# Designing a nanobody against a Tumebacillus exonuclease domain-containing protein

Target sequence: MTYVIFDLEWVATFAKGQVPEIISIGAVKLDRDLNECGQFASFVRPKRARMLNKRTVRMTKIRPEDVRTSEDFAKVWKKFLQWIGDEEYFLLTWGPTDIRTLLANCKMHRVPLAWLRNYNDLQAEFGRLQELKNQTGLMEALEALQLKPIGAHHSAVDDARNTAQIFKSLYNKLQLVRNNHAGLLKAFAPKQPRRPSRTLSTQSRTRRGKHEERVERAGRKP

Starting nanobody, numbered sequentially along the chain: QVQLQESGGGLVQPGGSLRLSCAASGLTISFYAMGWFRQAPGKEREFVAMIIWSTGDTDYADSVKGRFTISRDNGKNTVYLQMDSLKPEDTAVYYCAAGPSVGSGYNRPRFYTSWGQGTQVTVSS

In silico complex, binder last:
């Protein structure tokens, strides 16, 4: 059993129905004793990212030249799954937007979902354990647990490492769910939006809703 | 706690050589890529060389290819940077770093998660 904590960066979207395209993946892998046993990091070339918007560049420090020569999502995700390996695993993120974005990108790139199994949102677990009504941002949660932030916020691999710190701190109290892929598809898979088929806008601030603040990546990435 | 400690910096004349060492503790180095970066005054930290520990695969910045060699010592958790044919423009603080061994971003400082404090290399006539 391994624990794969990952984080995504994506292009900020401004239009309803626009897919937020992933441009970075960062992850850490923990063994059954919670020792780090690997890291993964990659830029991802989006289908339309010749022109990353200024918000995305400012928030992520990822520029068009960083992603232009990178492999596309399908190839990077295949390498990610190969890196995870054959051992049983949990997938963990800070907040629900990462899994929603991931499923939208898998649909866009026709990537099969056999990898989608034991997924848990650590932000939701943190809220449950702290009896909180609102979502808590990653940096705020680190402060609440008296954990020192690692590296730069909005670096996918550093954010994954910080999420892993919280995971280790709460491990004995967590209620991790297994075999939850059917529920995840029902909750987070892209719905069939009724939109203009190919006309996308980069103005999509309403998609970030205040209820998902502090935990959204490209859409709210402070 | 992860610690990276560089050594071997110093003053050298143009055309000379230095060997930098980076000792790692608090991590299982075989799971990582080890990199060397450098920073000249007023400039951003830039990539020099990297090695994927488990495979031995290496990469170099174009400005150092053929002059610098990264290597590892299995069993000592130590990475080396042999720097030959040194030029004044190689003058910088050299940093050792540990980061992802898989993916496509490992020549970028943003993906390295553990850093040493640096060692000064000065190439001067």
């Amino acid at each position: 059993m391994t624990y794969v904590i990952f984080d995504l960066e994506w292009v900020a979207t401004f239009a309803k129905g626009q897919v937020p395209e992933i441009i970075s993946i960062g992850a850490v892998k923990l063994d059954r004793d919670l020792n780090e046993c690997g890291q993964f990091a990659s830029f991802v070339r989006p289908k339309r990212a010749r022109m990353l918007n200024k918000r995305t560049v400012r928030m992520t420090k990822i520029r068009p030249e960083d992603v232009r020569t990178s492999e596309d999502f399908a190839k990077v995700w295949k390498k990610f799954l190969q890196w995870i390996g054959d051992e049983e695993y949990f997938l963990l993120t800070w907040g629900p937007t990462d899994i929603r974005t991931l499923l939208a990108n898998c649909k866009m790139h026709r990537v099969p979902l056999a990898w989608l199994r034991n997924y848990n949102d650590l932000q939701a677990e943190f809220g449950r354990l702290q009896e909180l009504k609102n979502q808590t941002g990653l940096m705020e949660a680190l402060e609440a647990l008296q954990l020192k932030p690692i590296g730069a916020h909005h670096s996918a691999v550093d954010d994954a490492r910080n999420t892993a710190q919280i995971f280790k701190s709460l491990y004995n109290k967590l209620q991790l769910v297994r075999n939850n892929h059917a529920g995840l598809l029902k909750a987070f898979a892209p719905k069939q939006p009724r939109r203009p088929s190919r006309t996308l806008s980069t103005q999509s601030r309403t998609r970030r809703g205040k209820h998902e603040e502090r935990v959204e990546r490209a859409g709210r990435k402070p | 706690q992860v610690q990276l400690q560089e050594s071997g910096g110093g003053l050298v004349q143009p055309g000379g050589s230095l060997r930098l060492s980076c000792a790692a503790s608090g991590l299982t180095i075989s799971f990582y890529a080890m990199g060397w970066f450098r920073q000249a005054p007023g400039k951003e930290r830039e990539f020099v060389a990297m090695i994927i520990w488990s495979t031995g695969d290496t990469d170099y910045a174009d400005s150092v290819k053929g002059r610098f060699t990264i290597s590892r010592d299995n069993g000592k958790n130590t990475v080396y940077l042999q720097m030959d044919s040194l030029k004044p423009e190689d003058t910088a603080v050299y940093y050792c770093a540990a980061g992802p061994s898989v993916g496509s971003g490992y020549n970028r400082p943003r993906f390295y998660t553990s850093w040493g404090q640096g060692t000064q290399v000065t190439v001067s006539s």

All structures and binding changes here are a computer model's predictions, not measurements.

## F31N and G105V

In the nanobody's CDR1 loop, F31 rests against the target's C37, while G105 in CDR3 has no lasting contact. With both substituted, the model rates the mutant more likely to bind, and it becomes the current lead.

N31 still touches C37 and adds a hydrogen bond to its backbone. V105 lies against the target's A41, S42 and F43. Either the new polar contact or the extra packing could explain the gain.

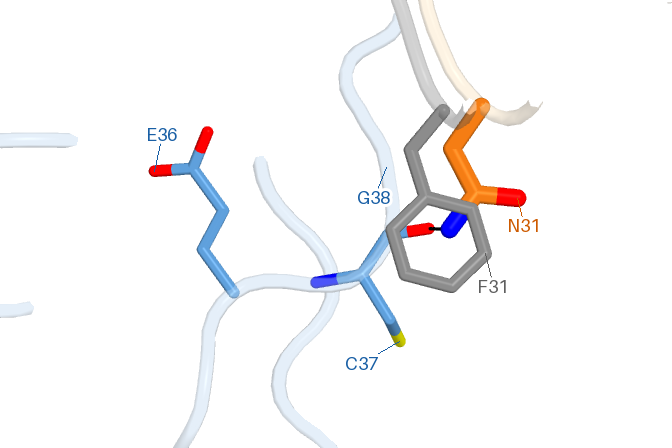
F31N near the target's E36, C37 and G38, with the old side chain in gray, the new one in orange and target residues in blue. In every panel, a dashed line is a polar contact in that particular model; the description keeps to bonds found in a majority of the models.

## R108L and R110Y

Both arginines belong to CDR3. R108 forms a salt bridge with the target's D66 but sits near the like-charged R63. R110 hydrogen-bonds to the target's T60 backbone and contacts H153 and S155.

Binding becomes far less likely in the model, so the lead stands. The mutant has no reliable pose to inspect. Removing both charged, hydrogen-bonding side chains may cost too much, though their effects cannot be separated.

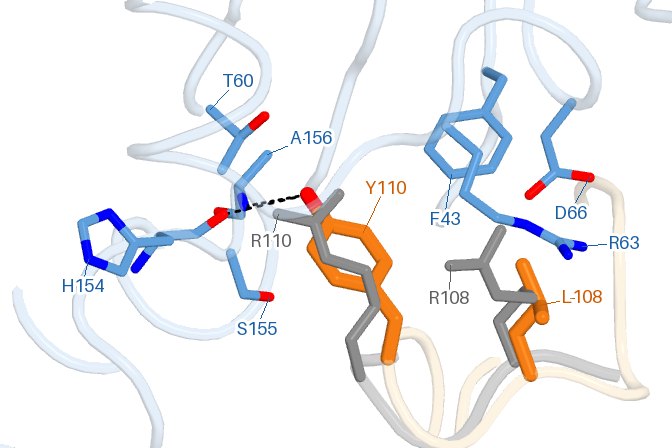
R110Y and R108L with target residues including T60, R63, D66 and S155.

## Y32F, S104E and R110Y

The nanobody's Y32 hydrogen-bonds to the target's E36, and S104 bonds to S42 and the backbones of A41 and F43. R110 again reaches the target's T60, H153 and S155. This combination is less likely to bind, by the model, and is dropped.

F32 still touches the target's Q39 but lacks the hydroxyl that reached E36. E104 gives up serine's bonds for a salt bridge with the target's K79, close to the negative E71. Y110 keeps the T60 bond and packs on the surrounding surface. The lost hydrogen bonds at 32 and 104 are plausible costs.

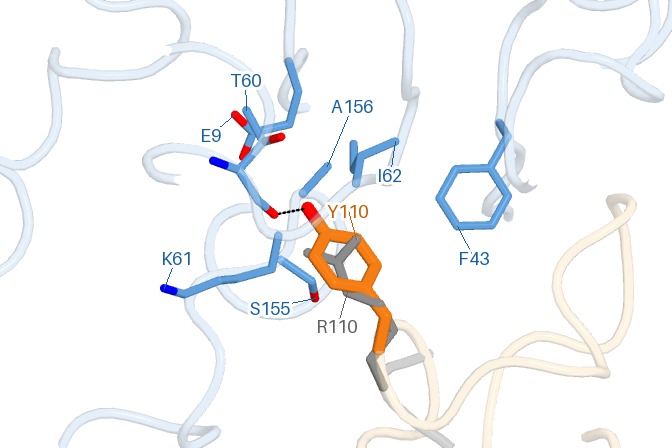
R110Y among target residues including F43, T60, K61, I62 and S155.

## V105G, R108H and T113S

This mutant reverts V105, which lies over the target's A41 to F43, and replaces R108 beside the target's D66 and R63. It also trims T113, which contacts the target's Q39, V157 and R161. The predicted chance of binding rises, making this the current lead.

G105 has no lasting contact, so valine's packing is evidently dispensable here. H108 settles against the target's F43, and S113 hydrogen-bonds to R161. A mostly neutral histidine may help by easing repulsion from R63, but the credit is shared.

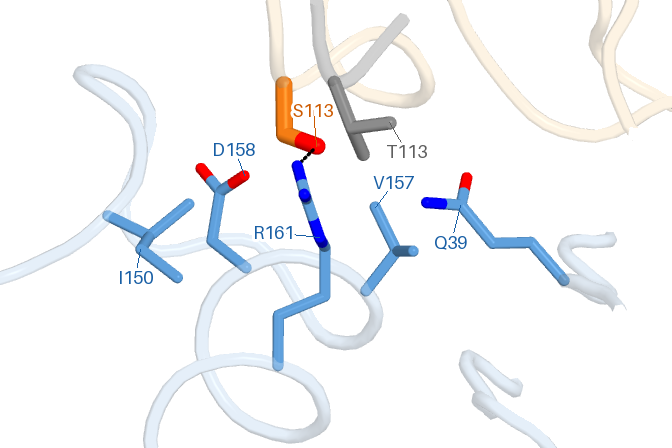
T113S with target residues including Q39, V157, D158 and R161.

## H108R, S113D and S114A

In the lead, H108 leans on the target's F43, S113 bonds to R161, and S114 only grazes that arginine. Substituting all three leaves the nanobody much less likely to bind in the model, and the lead is unchanged.

No credible pose emerges. Aspartate might seem a natural partner for R161, but the target's D158 is nearby and could repel it. Arginine at 108 was tolerated earlier, so it is unlikely to be the whole explanation.

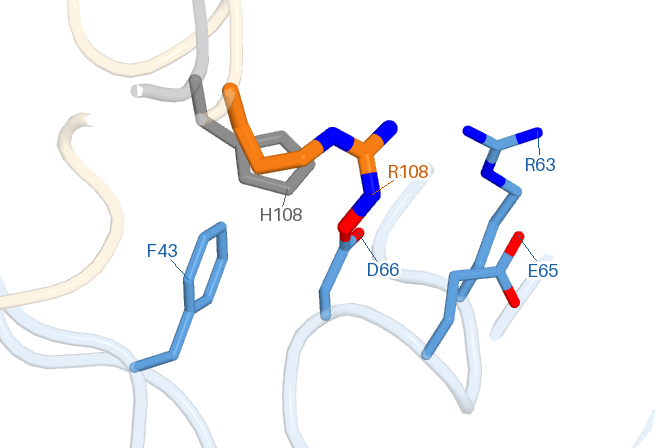
H108R near the target's F43, R63, E65 and D66.

## G103M and F111W

Both substitutions add bulk to CDR3. G103 brushes the target's F40 and A41, and F111 covers A41, S42 and F43. The model judges the result less likely to bind, so neither is kept.

M103 touches the target's A41, and W111 extends to S155 and V157. Meanwhile, the nanobody's S104 loses its hydrogen bond to S42. The larger side chains may nudge the loop out of its preferred fit.

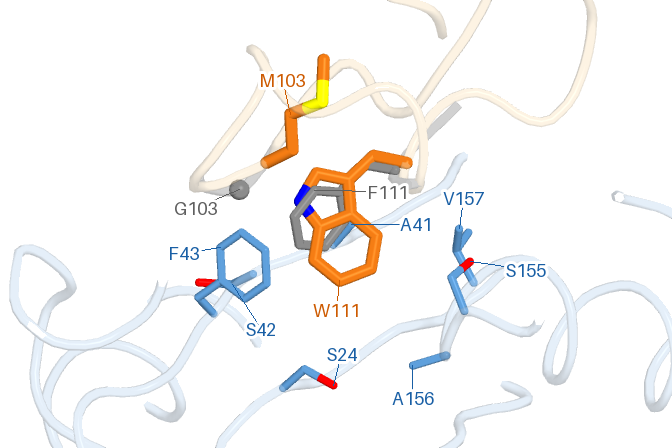
F111W and G103M with target residues including A41, S42, F43, S155 and V157.

## V102P

The nanobody's V102 packs against the target's F40 and W83 and forms a backbone-to-backbone hydrogen bond with A41. Proline here lowers the modelled likelihood of binding, and valine stays.

P102 scarcely reaches F40 and A41, and the pose shifts. The nanobody's N31 moves to the target's W83, while S104 loses its bonds to A41 and S42. Proline has no backbone NH and restricts the chain's shape, which probably disrupts pairing with this target strand.

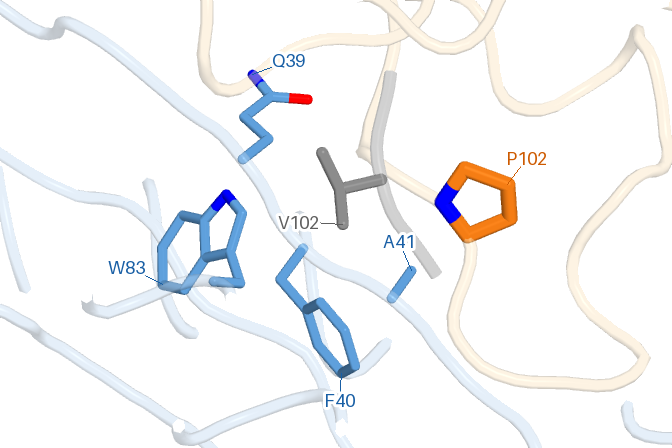
V102P beside the target's Q39, F40, A41 and W83.

## G99D, R110M and F111S

G99 makes only glancing contact with the target's Q39. R110 now has a salt bridge with the target's E9 alongside its bonds to T60 and S155, and F111 covers A41 to F43. By the model, this mutant is far less likely to bind, and it is set aside.

There is no dependable pose. Methionine cannot form the salt bridge, serine offers little packing surface, and aspartate puts a charge where there was no side chain. Any of these could contribute.

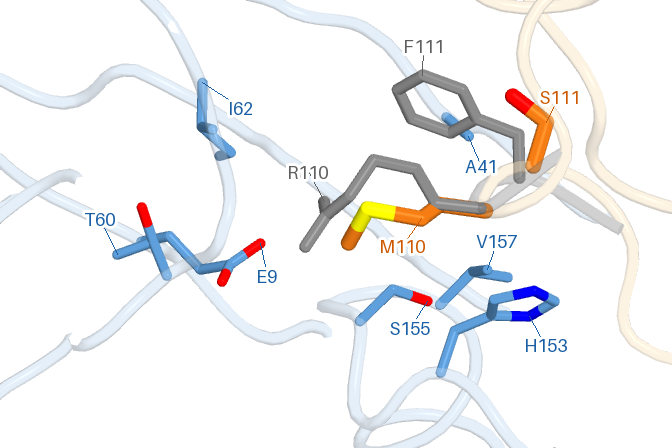
R110M and F111S laid onto the earlier design's pose, with target residues including E9, A41, T60 and S155.

## V102N and F111I

V102 sits against the target's F40 and W83, and F111 against A41 to F43. Replacing them makes binding much less likely, according to the model, and the lead holds.

The model cannot place this mutant with confidence. Polar asparagine may suit the aromatic patch poorly, and branched isoleucine may fit awkwardly where a flat ring lay.

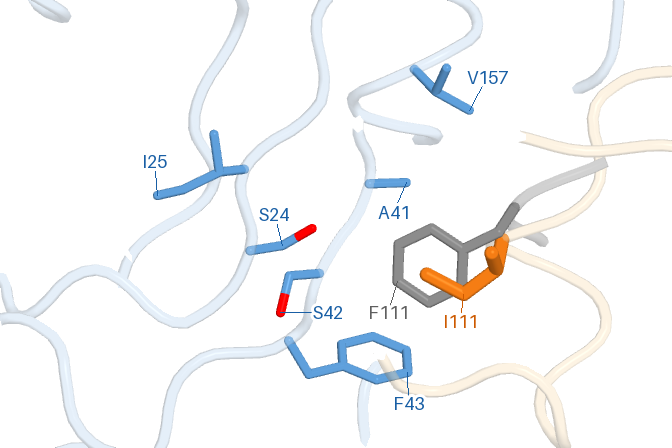
F111I with target residues including A41, S42, F43 and V157.

## V102T, H108F and F111W

Here V102, on the target's F40 and W83, swaps a methyl group for a hydroxyl. H108 and F111, which both touch the target's F43, gain larger rings. The predicted likelihood of binding falls steeply, and the mutant is discarded.

Again no trustworthy pose appears. Polarity at 102 or crowding around F43 could be responsible.

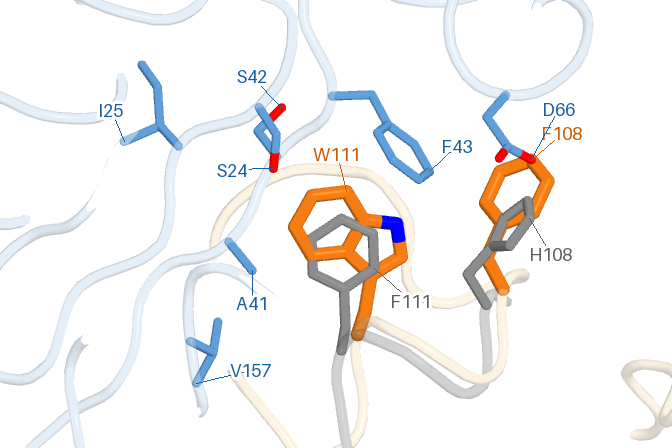
F111W and H108F with target residues including A41, F43, D66 and V157.

## A98V

A98 lies at the base of CDR3, with no lasting target contact. With valine there, the model finds the nanobody more likely to bind, and this becomes the current lead.

V98 makes no steady contact either, and the nanobody's R110 stops touching the target's H153. The contacts do not explain the gain, though valine might brace the loop.

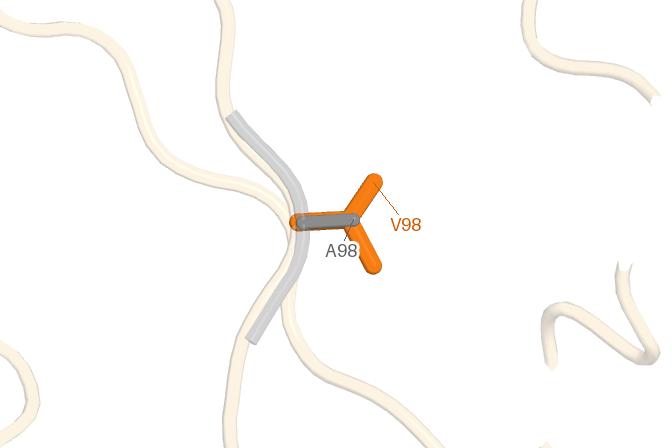
A98V, with no target residue close enough to draw.

## A33G and T55G

Neither A33 in CDR1 nor T55 in CDR2 has a steady contact with the target. The double glycine mutant comes out less likely to bind in the model and is not carried forward.

The glycines stay clear of the target, while the nanobody's S101 gains hydrogen bonds to the target's Q39 and W83. That does not account for the decline, which might instead reflect looser loops.

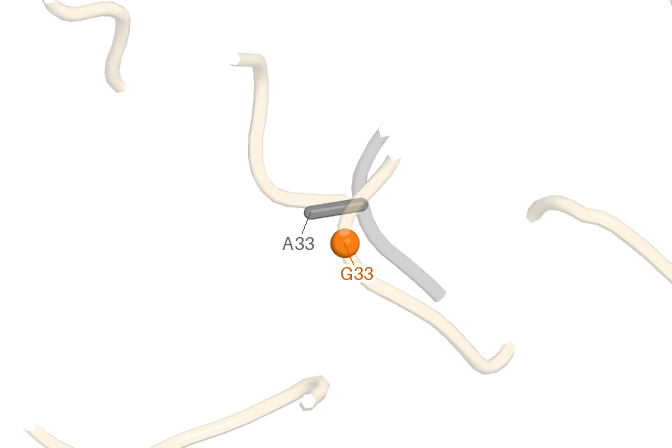
A33G, with no target residue near enough to show.

## A33G and F111Q

A33G is now paired with a substitution at F111, the ring covering the target's A41 to F43. Binding is more likely by the model, and both substitutions enter the current lead.

Q111 still packs on A41 and F43, and its backbone bonds to the target's Q39. The nanobody's Y32, S101 and S104 gain bonds to the target backbone at G38, Q39 and F43, respectively. The loops may be seating more closely along the strand, though neither substitution is tested alone.

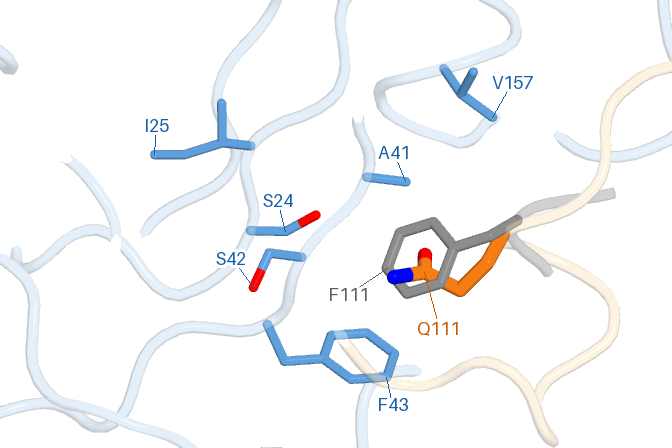
F111Q with target residues including A41, S42, F43 and V157.

## W53E, D57S and P109G

W53 and D57 in CDR2 and P109 in CDR3 all lack steady target contacts. Substituting them raises the predicted chance of binding, and the mutant takes over as lead.

The new residues also stay off the target. However, the nanobody's R110 gains a bond to the target's H154 backbone, and Q111 gains one to A41. N31 loses its bond to the target's C37, and R110 loses some packing. Removing proline may let its neighbors adjust, but the CDR2 substitutions could matter too.

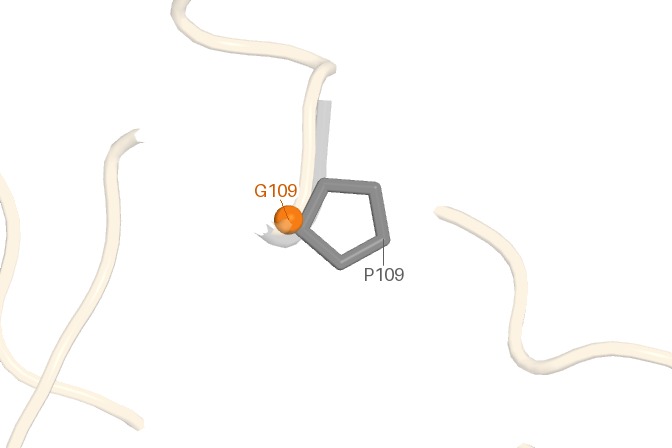
P109G, with no target residue within drawing range.

## The resulting design

This lead is the best overall. The model gives it a confident interface and rates it far more likely to bind than the starting nanobody. It carries F31N, A33G, W53E, D57S, A98V, R108H, P109G, F111Q and T113S.

Final sequence: QVQLQESGGGLVQPGGSLRLSCAASGLTISNYGMGWFRQAPGKEREFVAMIIESTGSTDYADSVKGRFTISRDNGKNTVYLQMDSLKPEDTAVYYCAVGPSVGSGYNHGRQYSSWGQGTQVTVSS

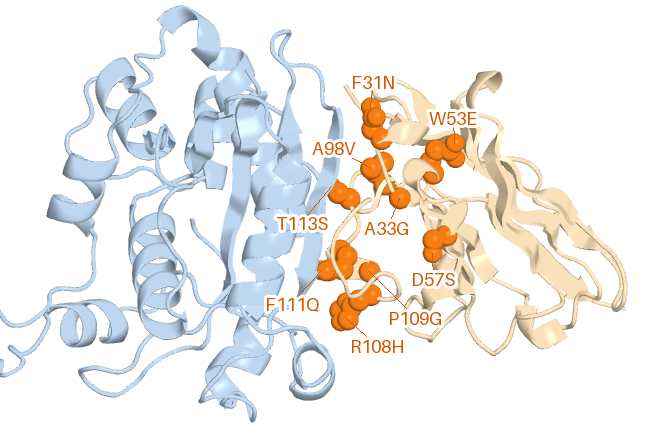
The final complex, with the target in pale blue, the nanobody in pale orange and side chains that differ from the start as orange spheres.

## What this target wants

The predictions favor a CDR3 that hydrogen-bonds along the target's Q39 to F43 strand through nanobody positions 101, 102, 104 and 111. They favor hydrophobic valine at 102 against the target's F40 and W83, small polar serine at 104 beside S42, and glutamine at 111, which combines packing with hydrogen bonding.

Around that core, the favored nanobody residues are tyrosine at 32 for the target's E36, histidine at 108 for F43 and D66, arginine at 110 for E9 and nearby backbone, and serine at 113 for D158 and R161. Valine at 98 also helps, without an evident contact to explain it.

The clearest thing to avoid is proline at 102. Polar residues at 102, tryptophan at 111, acids at 104 or 113, and loss of R110 also appear only in mutants predicted to bind less readily, though always alongside other substitutions.